# A helical minibinder against a Bacteroides DUF2693 protein

The starting design is a 91-residue minibinder that lays its third and fourth helices, with the loop between them, against a DUF2693 domain-containing protein from Bacteroides. All structures and binding outcomes described here are computed, and none is an experimental measurement.

Target sequence: MTKEKRLIATNKTEEERDRLTEVWKKRIVSEKGYSETIAERIAEKVKSLADYMQYGHAIIAYYRQNGSFQLVTGTLISYSKDFHHSYDMKQVHSTFIFWCMEEKGWRTFQIENFLDWKPIV

Starting binder sequence: SKDKEKIKEIIEIIEELETPEEKLKAAKKLLEVIEKIEEKDPKLKYVRIFIENMIEELEEDIEKGEGHSEKFIKQIIDGAEKAIKILEEEE

Here is the predicted structure of the unmutated complex.
Amino acid sequence: MTKEKRLIATNKTEEERDRLTEVWKKRIVSEKGYSETIAERIAEKVKSLADYMQYGHAIIAYYRQNGSFQLVTGTLISYSKDFHHSYDMKQVHSTFIFWCMEEKGWRTFQIENFLDWKPIV
Amino acid sequence: SKDKEKIKEIIEIIEELETPEEKLKAAKKLLEVIEKIEEKDPKLKYVRIFIENMIEELEEDIEKGEGHSEKFIKQIIDGAEKAIKILEEEE
């Protein structure tokens, strides 16, 4: 319970990050029928979006549940102020929340309905 | 406007074409049209980037034969229709 347990503990943070995108990847495959390769790319883009929006603004393309195409400006900068706790992407199981600049409110999309994003610089 | 009507014509061509390879060629023409007018509105630049990325996904899907071309073609068309709406808002 010595060297091997320490090695396992050292890799735990990397494993936790991989589990998040694996959850999203599996959902994308299940709900949309994409290949695992495409689903993995989509999941990594969602992770990158969540990371960036904590400190910046992004253009986000996604479908609403009714199939309506959306191209909007979003951020998570005010998340902690509005929700009174830090943003934690590990709590995102299927529903991704963001502040929509155009609609001046918090909006959501399901992970499998995400299409693409770009940083606003 | 002329730009809006040109985009509509290309969408119709994409819908009428039979193969993903033909649709890809028409989608690249669509990209050129949007690229020429994107300075009119920052949202048009983001539509162009989105379509460009979906064209890349379509190219890879055609090469691998994975059968997702219809999804990417739909996404390209939806992006083009957003461009039309952006242009209509200026009218």

One part of the target site is a set of strands. Here the binder's Phe50 rests on Ala61, Phe69, Leu115 and Asp116, its Tyr46 lies against Ile59, and its Asn53 and Asp78 form hydrogen bonds with Asp116 and Tyr63, respectively. The other part is a helix and its preceding loop, where the binder's Glu57 and Glu60 form salt bridges with Arg41, and its His68 and Phe72 lie against Tyr34 and Ile38.

Each design is made from, and compared with, the best one so far, called the template. The starting design is the first template.

## Y46N

The Y46N mutant should bind the target less avidly than the template. In the binder's third helix, Asn46 still touches the target's Ile59, and the binder's Val47 and Met54 gain contacts with the target's Leu71 and Asp116. A small amide probably covers the nonpolar isoleucine less well than an aromatic ring does, at least in this background. Tyr46 stays.

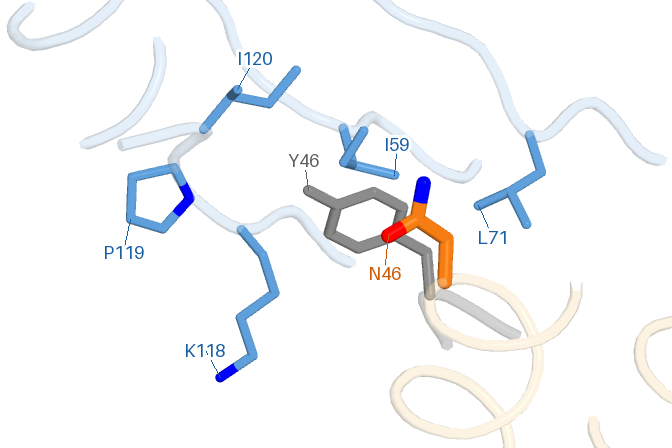
Y46N with the target's Ile59, Leu71 and Lys118, showing the old side chain in gray, the new one in orange and target residues in blue. Only one of the repeated predictions is pictured each time, with dashes for its possible hydrogen bonds; only those that persist from model to model count as bonds in the text.

## Y46R, E57D, F72A and D78N

The binder bearing Y46R, E57D, F72A and D78N is predicted to engage the target far less tightly than the template does. It settles in a different pose, with none of the new side chains in steady contact. Gone are Tyr46's packing on the target's Ile59, Glu57's salt bridge to Arg41, Phe72's packing on Tyr34 and Ile38, and Asp78's hydrogen bond to Tyr63. No single edit can be blamed, and all are dropped.

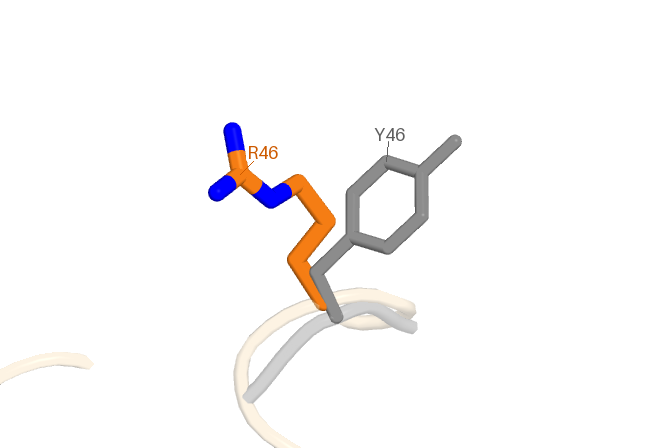
Y46R, with the old binder laid onto the new pose and no target residue near enough to draw.

## Y46N, N53S, D61F and H68F

The variant combining Y46N, N53S, D61F and H68F is expected to associate with the target more readily than the template. In the third helix, Asn46 keeps the contact with the target's Ile59, and Ser53 keeps the hydrogen bond to its Asp116. Phe61 reaches the target's Ile38, where Asp61 had no steady partner. In the binder's loop, Phe68 gives up histidine's hydrogen bond to the backbone of the target's Ser35 and packs against Tyr34, Ser35 and Ile38.

Neighboring contacts shift too. The binder's Val47 and Phe50 gain the target's Leu71, and Ile49 gains Ile59, while Phe50 loses Leu115, Glu66 loses Ser35 and Phe72 loses Tyr34. Nonpolar cover around the target's Ile38 is a plausible source of the gain, but the edits cannot be credited separately. All four enter the template, including Y46N, which was unfavorable alone.

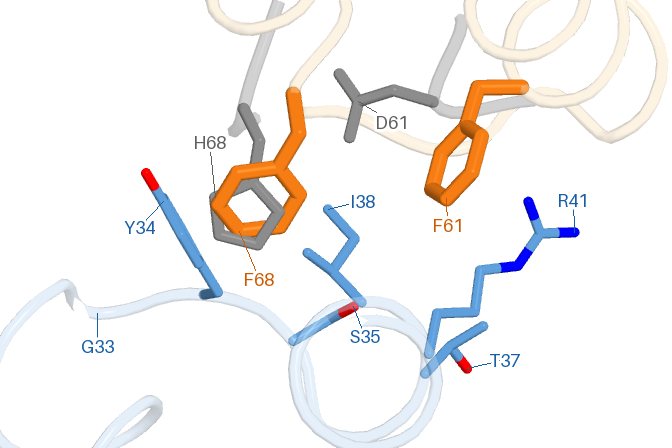
H68F and D61F with the target's Tyr34, Ser35, Thr37, Ile38 and Arg41.

## F68N

If the binder is given F68N, it will likely bind the target far worse. The loop's Phe68 spreads across the target's Tyr34, Ser35 and Ile38, whereas Asn68 only grazes Ile38. The binder's Phe61 also loses its hold on Ile38, which suggests that the two rings support each other over a patch that a small polar group cannot cover. Phe68 is retained.

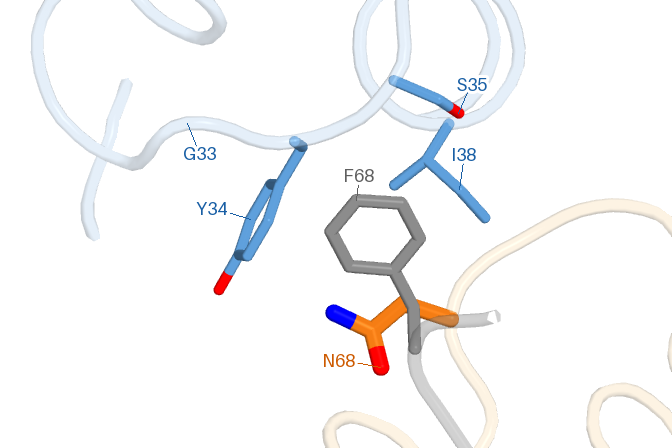
F68N with the target's Gly33, Tyr34, Ser35 and Ile38.

## P42G

With P42G in place, the binder is predicted to bind about as before. Position 42 lies in the binder's third helix, and neither proline nor glycine makes steady contact with the target. They differ greatly in backbone freedom, but that appears to matter little here. The template keeps Pro42.

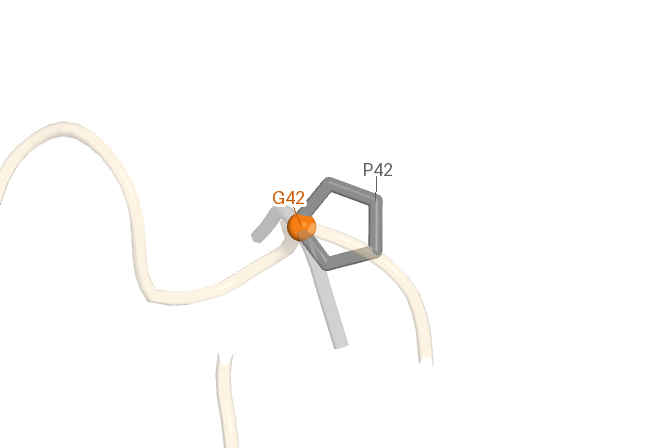
P42G, with no target residue close enough to be drawn.

## D78M

The D78M mutant should bind far less avidly than the template. Asp78, in the binder's fourth helix, forms a hydrogen bond with the target's Tyr63 and lies against Phe69. Methionine packs on both rings but loses that bond. Nonpolar contact seems a poor substitute for a carboxylate beside the tyrosine hydroxyl, and Asp78 stays.

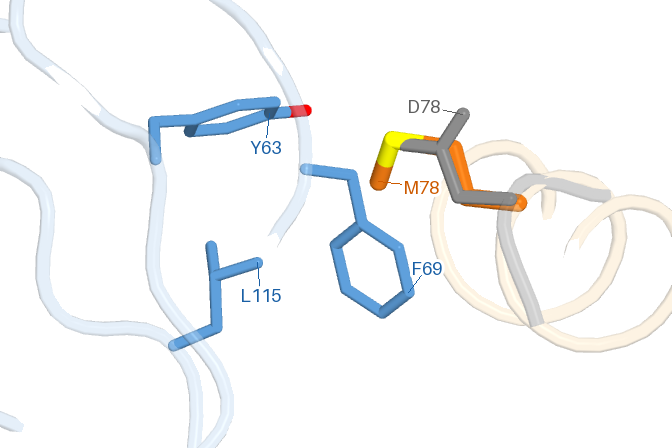
D78M with the target's Tyr63, Phe69 and Leu115.

## N46M, I49W, F50I and D78M

The binder bearing N46M, I49W, F50I and D78M is modelled as engaging the target far less tightly than the template does. It cannot be placed reliably, so its new contacts are unknown. The edits replace binder residues that meet the target's strands: Asn46 on Ile59, Ile49 on Ile59 and Lys118, Phe50 around Phe69, and Asp78 at Tyr63. D78M is very costly even alone, so the result says little about the other edits. None is kept.

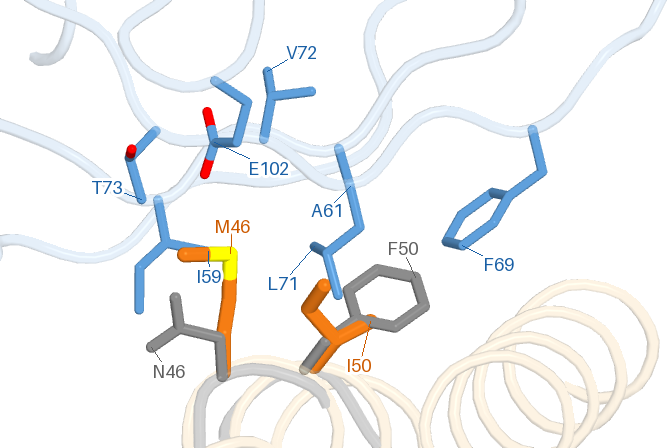
F50I and N46M laid onto the template's pose, with the target's Ile59, Ala61, Phe69 and Leu71.

## E60R

The E60R variant is expected to associate less readily than the template. Glu60, in the binder's third helix, forms a salt bridge with the target's Arg41. Arg60 still lies against that residue, but now sets one positive charge beside another. Trading attraction for repulsion probably explains the loss, even though the binder's Lys64 no longer sits close to Arg41. Glu60 remains.

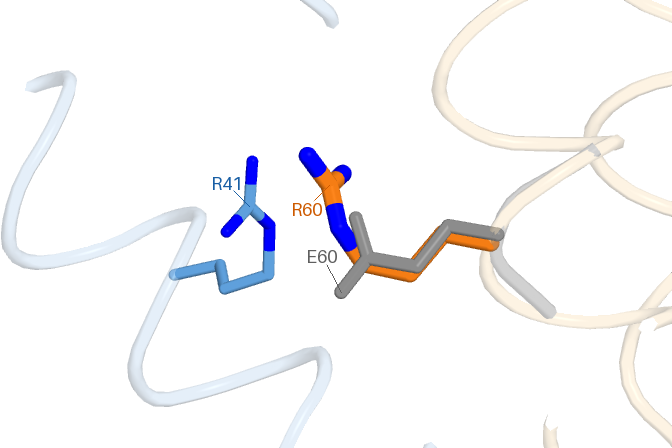
E60R with the target's Arg41.

## D78W

Given D78W, the binder will likely bind far worse. Tryptophan extends from the fourth helix across the target's Tyr63, Phe69 and Leu115, but lacks aspartate's hydrogen bond to Tyr63. As with methionine, broader packing apparently cannot make up for the missing carboxylate. The edit is discarded.

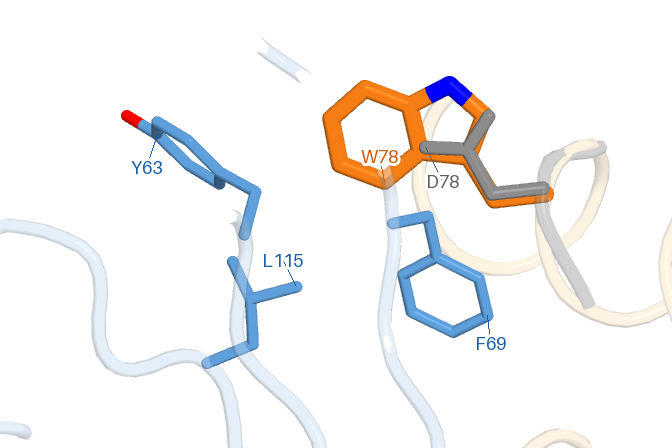
D78W with the target's Tyr63, Phe69 and Leu115.

## K74R

Once K74R is introduced, the binder is predicted to bind much as before. Lysine and arginine at this fourth-helix position both merely brush the target's Tyr63, although the binder's Asp78 gains some packing on that ring. The edit preserves the charge at a marginal contact, which may be why it matters little. Lys74 stays.

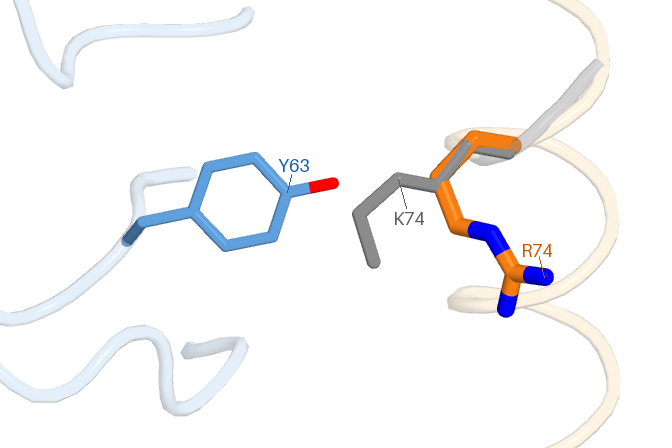
K74R with the target's Tyr63.

## V47A

The V47A mutant should bind less avidly than the template. Val47, in the third helix, rests on the target's Leu71, which alanine can scarcely reach. Removing valine's methyl groups probably leaves this nonpolar strand residue less well covered. Val47 is retained.

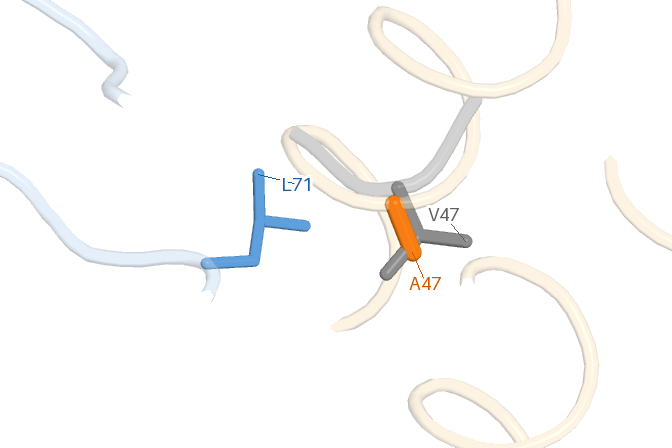
V47A with the target's Leu71.

## E57R

The binder bearing E57R is predicted to engage the target far less tightly than the template does. By this stage Glu57, in the third helix, forms salt bridges with both Arg41 and Lys45 of the target's helix. The arginine variant has no dependable pose, but repulsion from these positive side chains is a reasonable explanation. Glu57 stays.

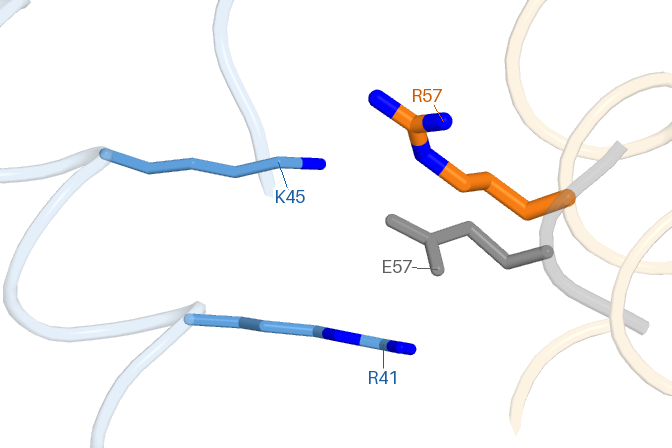
E57R with the target's Arg41 and Lys45.

## D78T

The D78T variant is expected to associate far less readily than the template. Like aspartate, threonine forms a hydrogen bond with the target's Tyr63 and packs against Phe69, so the contacts do not explain the loss. Taken with methionine and tryptophan, it suggests that the carboxylate's charge or precise geometry matters, beyond simply having a hydrogen bond. Asp78 is kept.

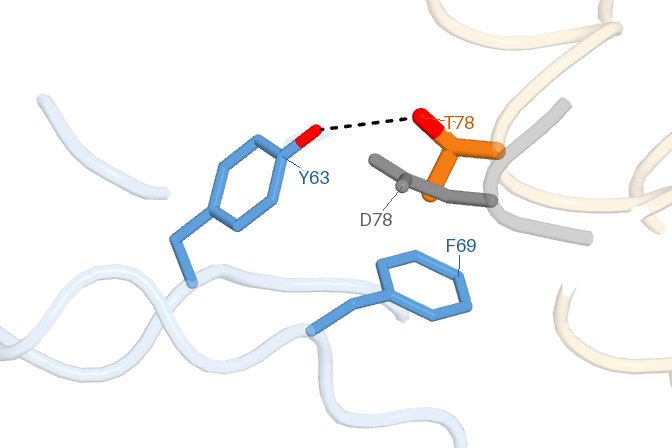
D78T with the target's Tyr63 and Phe69.

## F50Q

If the binder is given F50Q, it will likely bind far worse. Phe50 projects from the third helix onto the target's Ala61, Phe69, Leu71 and Asp116, and with glutamine there is no trustworthy placement of the binder. The ring probably anchors it on this largely nonpolar surface, a role poorly suited to a flexible polar side chain. Phe50 remains.

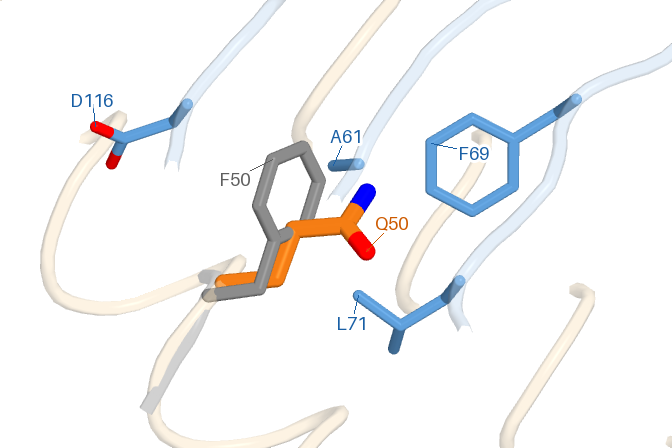
F50Q laid onto the template's pose, with the target's Ala61, Phe69, Leu71 and Asp116.

## M54Q

Once M54Q is made, the binder is predicted to bind more tightly. Met54, in the third helix, simply lies against the target's Asp116, whereas Gln54 forms a hydrogen bond with it. An amide of similar length can donate hydrogen bonds, which probably makes it a better neighbor for aspartate. M54Q is carried into the template.

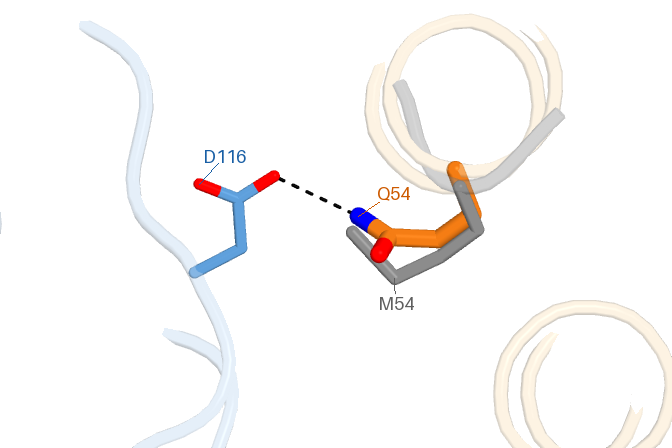
M54Q with the target's Asp116.

## E57D

The E57D mutant should bind about as avidly as the template. The shorter acid keeps the salt bridges to the target's Arg41 and Lys45, though it loses some packing on Arg41 and lies near the target's similarly charged Asp116. Charge appears to matter more than length here. With no clear gain, Glu57 stays.

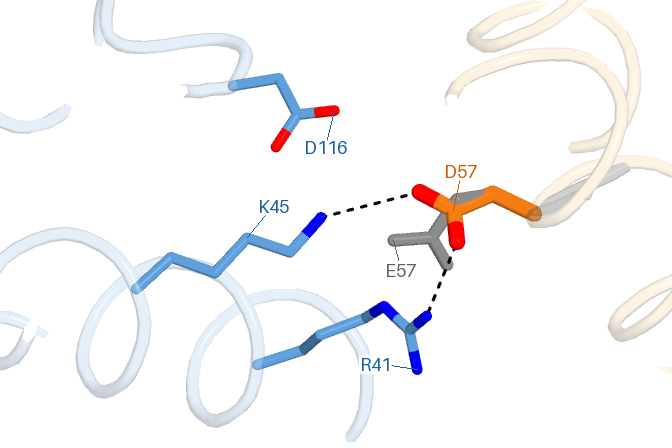
E57D with the target's Arg41, Lys45 and Asp116.

## E57Y

The binder bearing E57Y is expected to engage the target less tightly than the template does. Tyrosine forms a hydrogen bond with the target's Lys45 but gives up the salt bridges to Lys45 and Arg41. The series at position 57 fits an electrostatic reading, in which either acid serves, a neutral residue costs something and a positive one costs a great deal. Glu57 is retained.

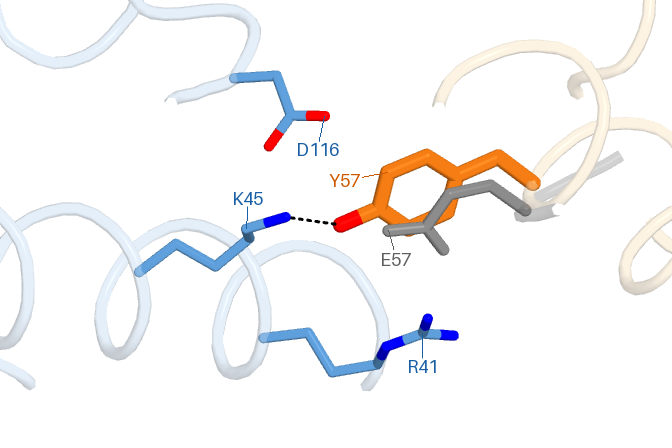
E57Y with the target's Arg41, Lys45 and Asp116.

## Q75A

The Q75A variant is predicted to associate more readily than the template. Gln75, in the fourth helix, lies against the target's Leu115, while Ala75 only skims Tyr63. The binder's Phe50 now regains Leu115 and its Phe68 reaches the target's Gly33, although Lys74 loses a hydrogen bond to Tyr63 and Glu57 comes near Asp116. Removing a polar side chain from beside a leucine may let the aromatic residues seat more fully. Q75A joins the template.

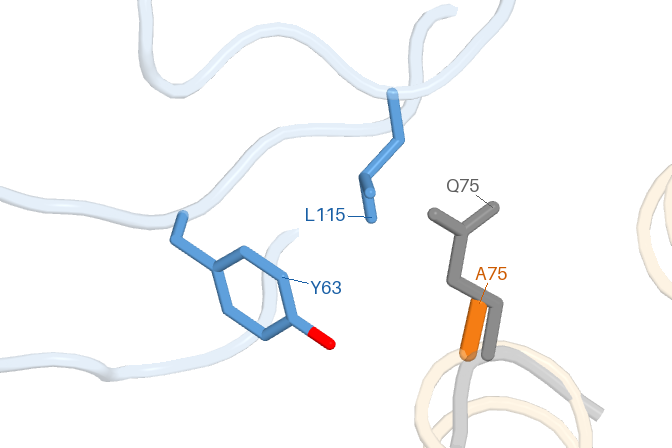
Q75A with the target's Tyr63 and Leu115.

## The resulting binder and what the target favors

The best design overall carries Y46N, N53S, M54Q, D61F, H68F and Q75A. Its interface is modelled with confidence, and it is predicted to bind far better than the starting design.

Final binder sequence: SKDKEKIKEIIEIIEELETPEEKLKAAKKLLEVIEKIEEKDPKLKNVRIFIESQIEELEEFIEKGEGFSEKFIKAIIDGAEKAIKILEEEE

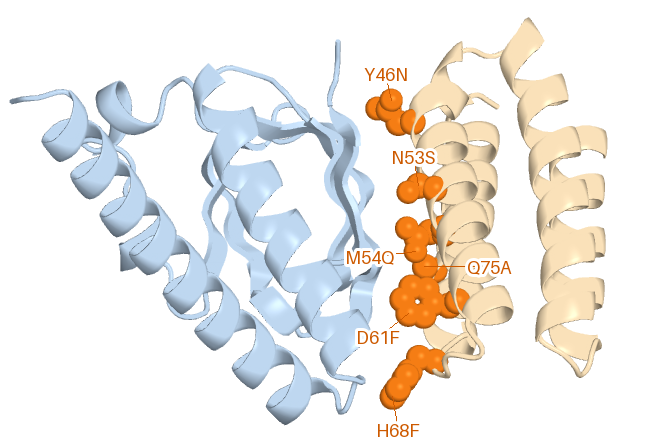
The whole final complex, with the target in pale blue, the binder in pale orange and the side chains that differ from the start as orange spheres.

On the target's strands, the predictions favor nonpolar cover: the binder's Phe50 over Ala61, Phe69, Leu71 and Leu115, its Val47 on Leu71, and a small alanine at nearby position 75. Around the target's Tyr34 and Ile38 they favor Phe68, accompanied by Phe61, whose own contribution is not isolated.

The favored polar partners are aspartate at binder position 78 for the target's Tyr63, acids at 57 and 60 for its Arg41 and Lys45, and glutamine at 54 for its Asp116. The binder's Ser53 and Asn46 have support only as part of a combination, and positions 42 and 74 tolerate the edits tried.

The predictions argue against positive charges facing the target's Arg41 and Lys45, polar amides at binder positions 50 and 68, shortening Val47, and replacing Asp78, even with a residue that packs more widely or keeps its hydrogen bond.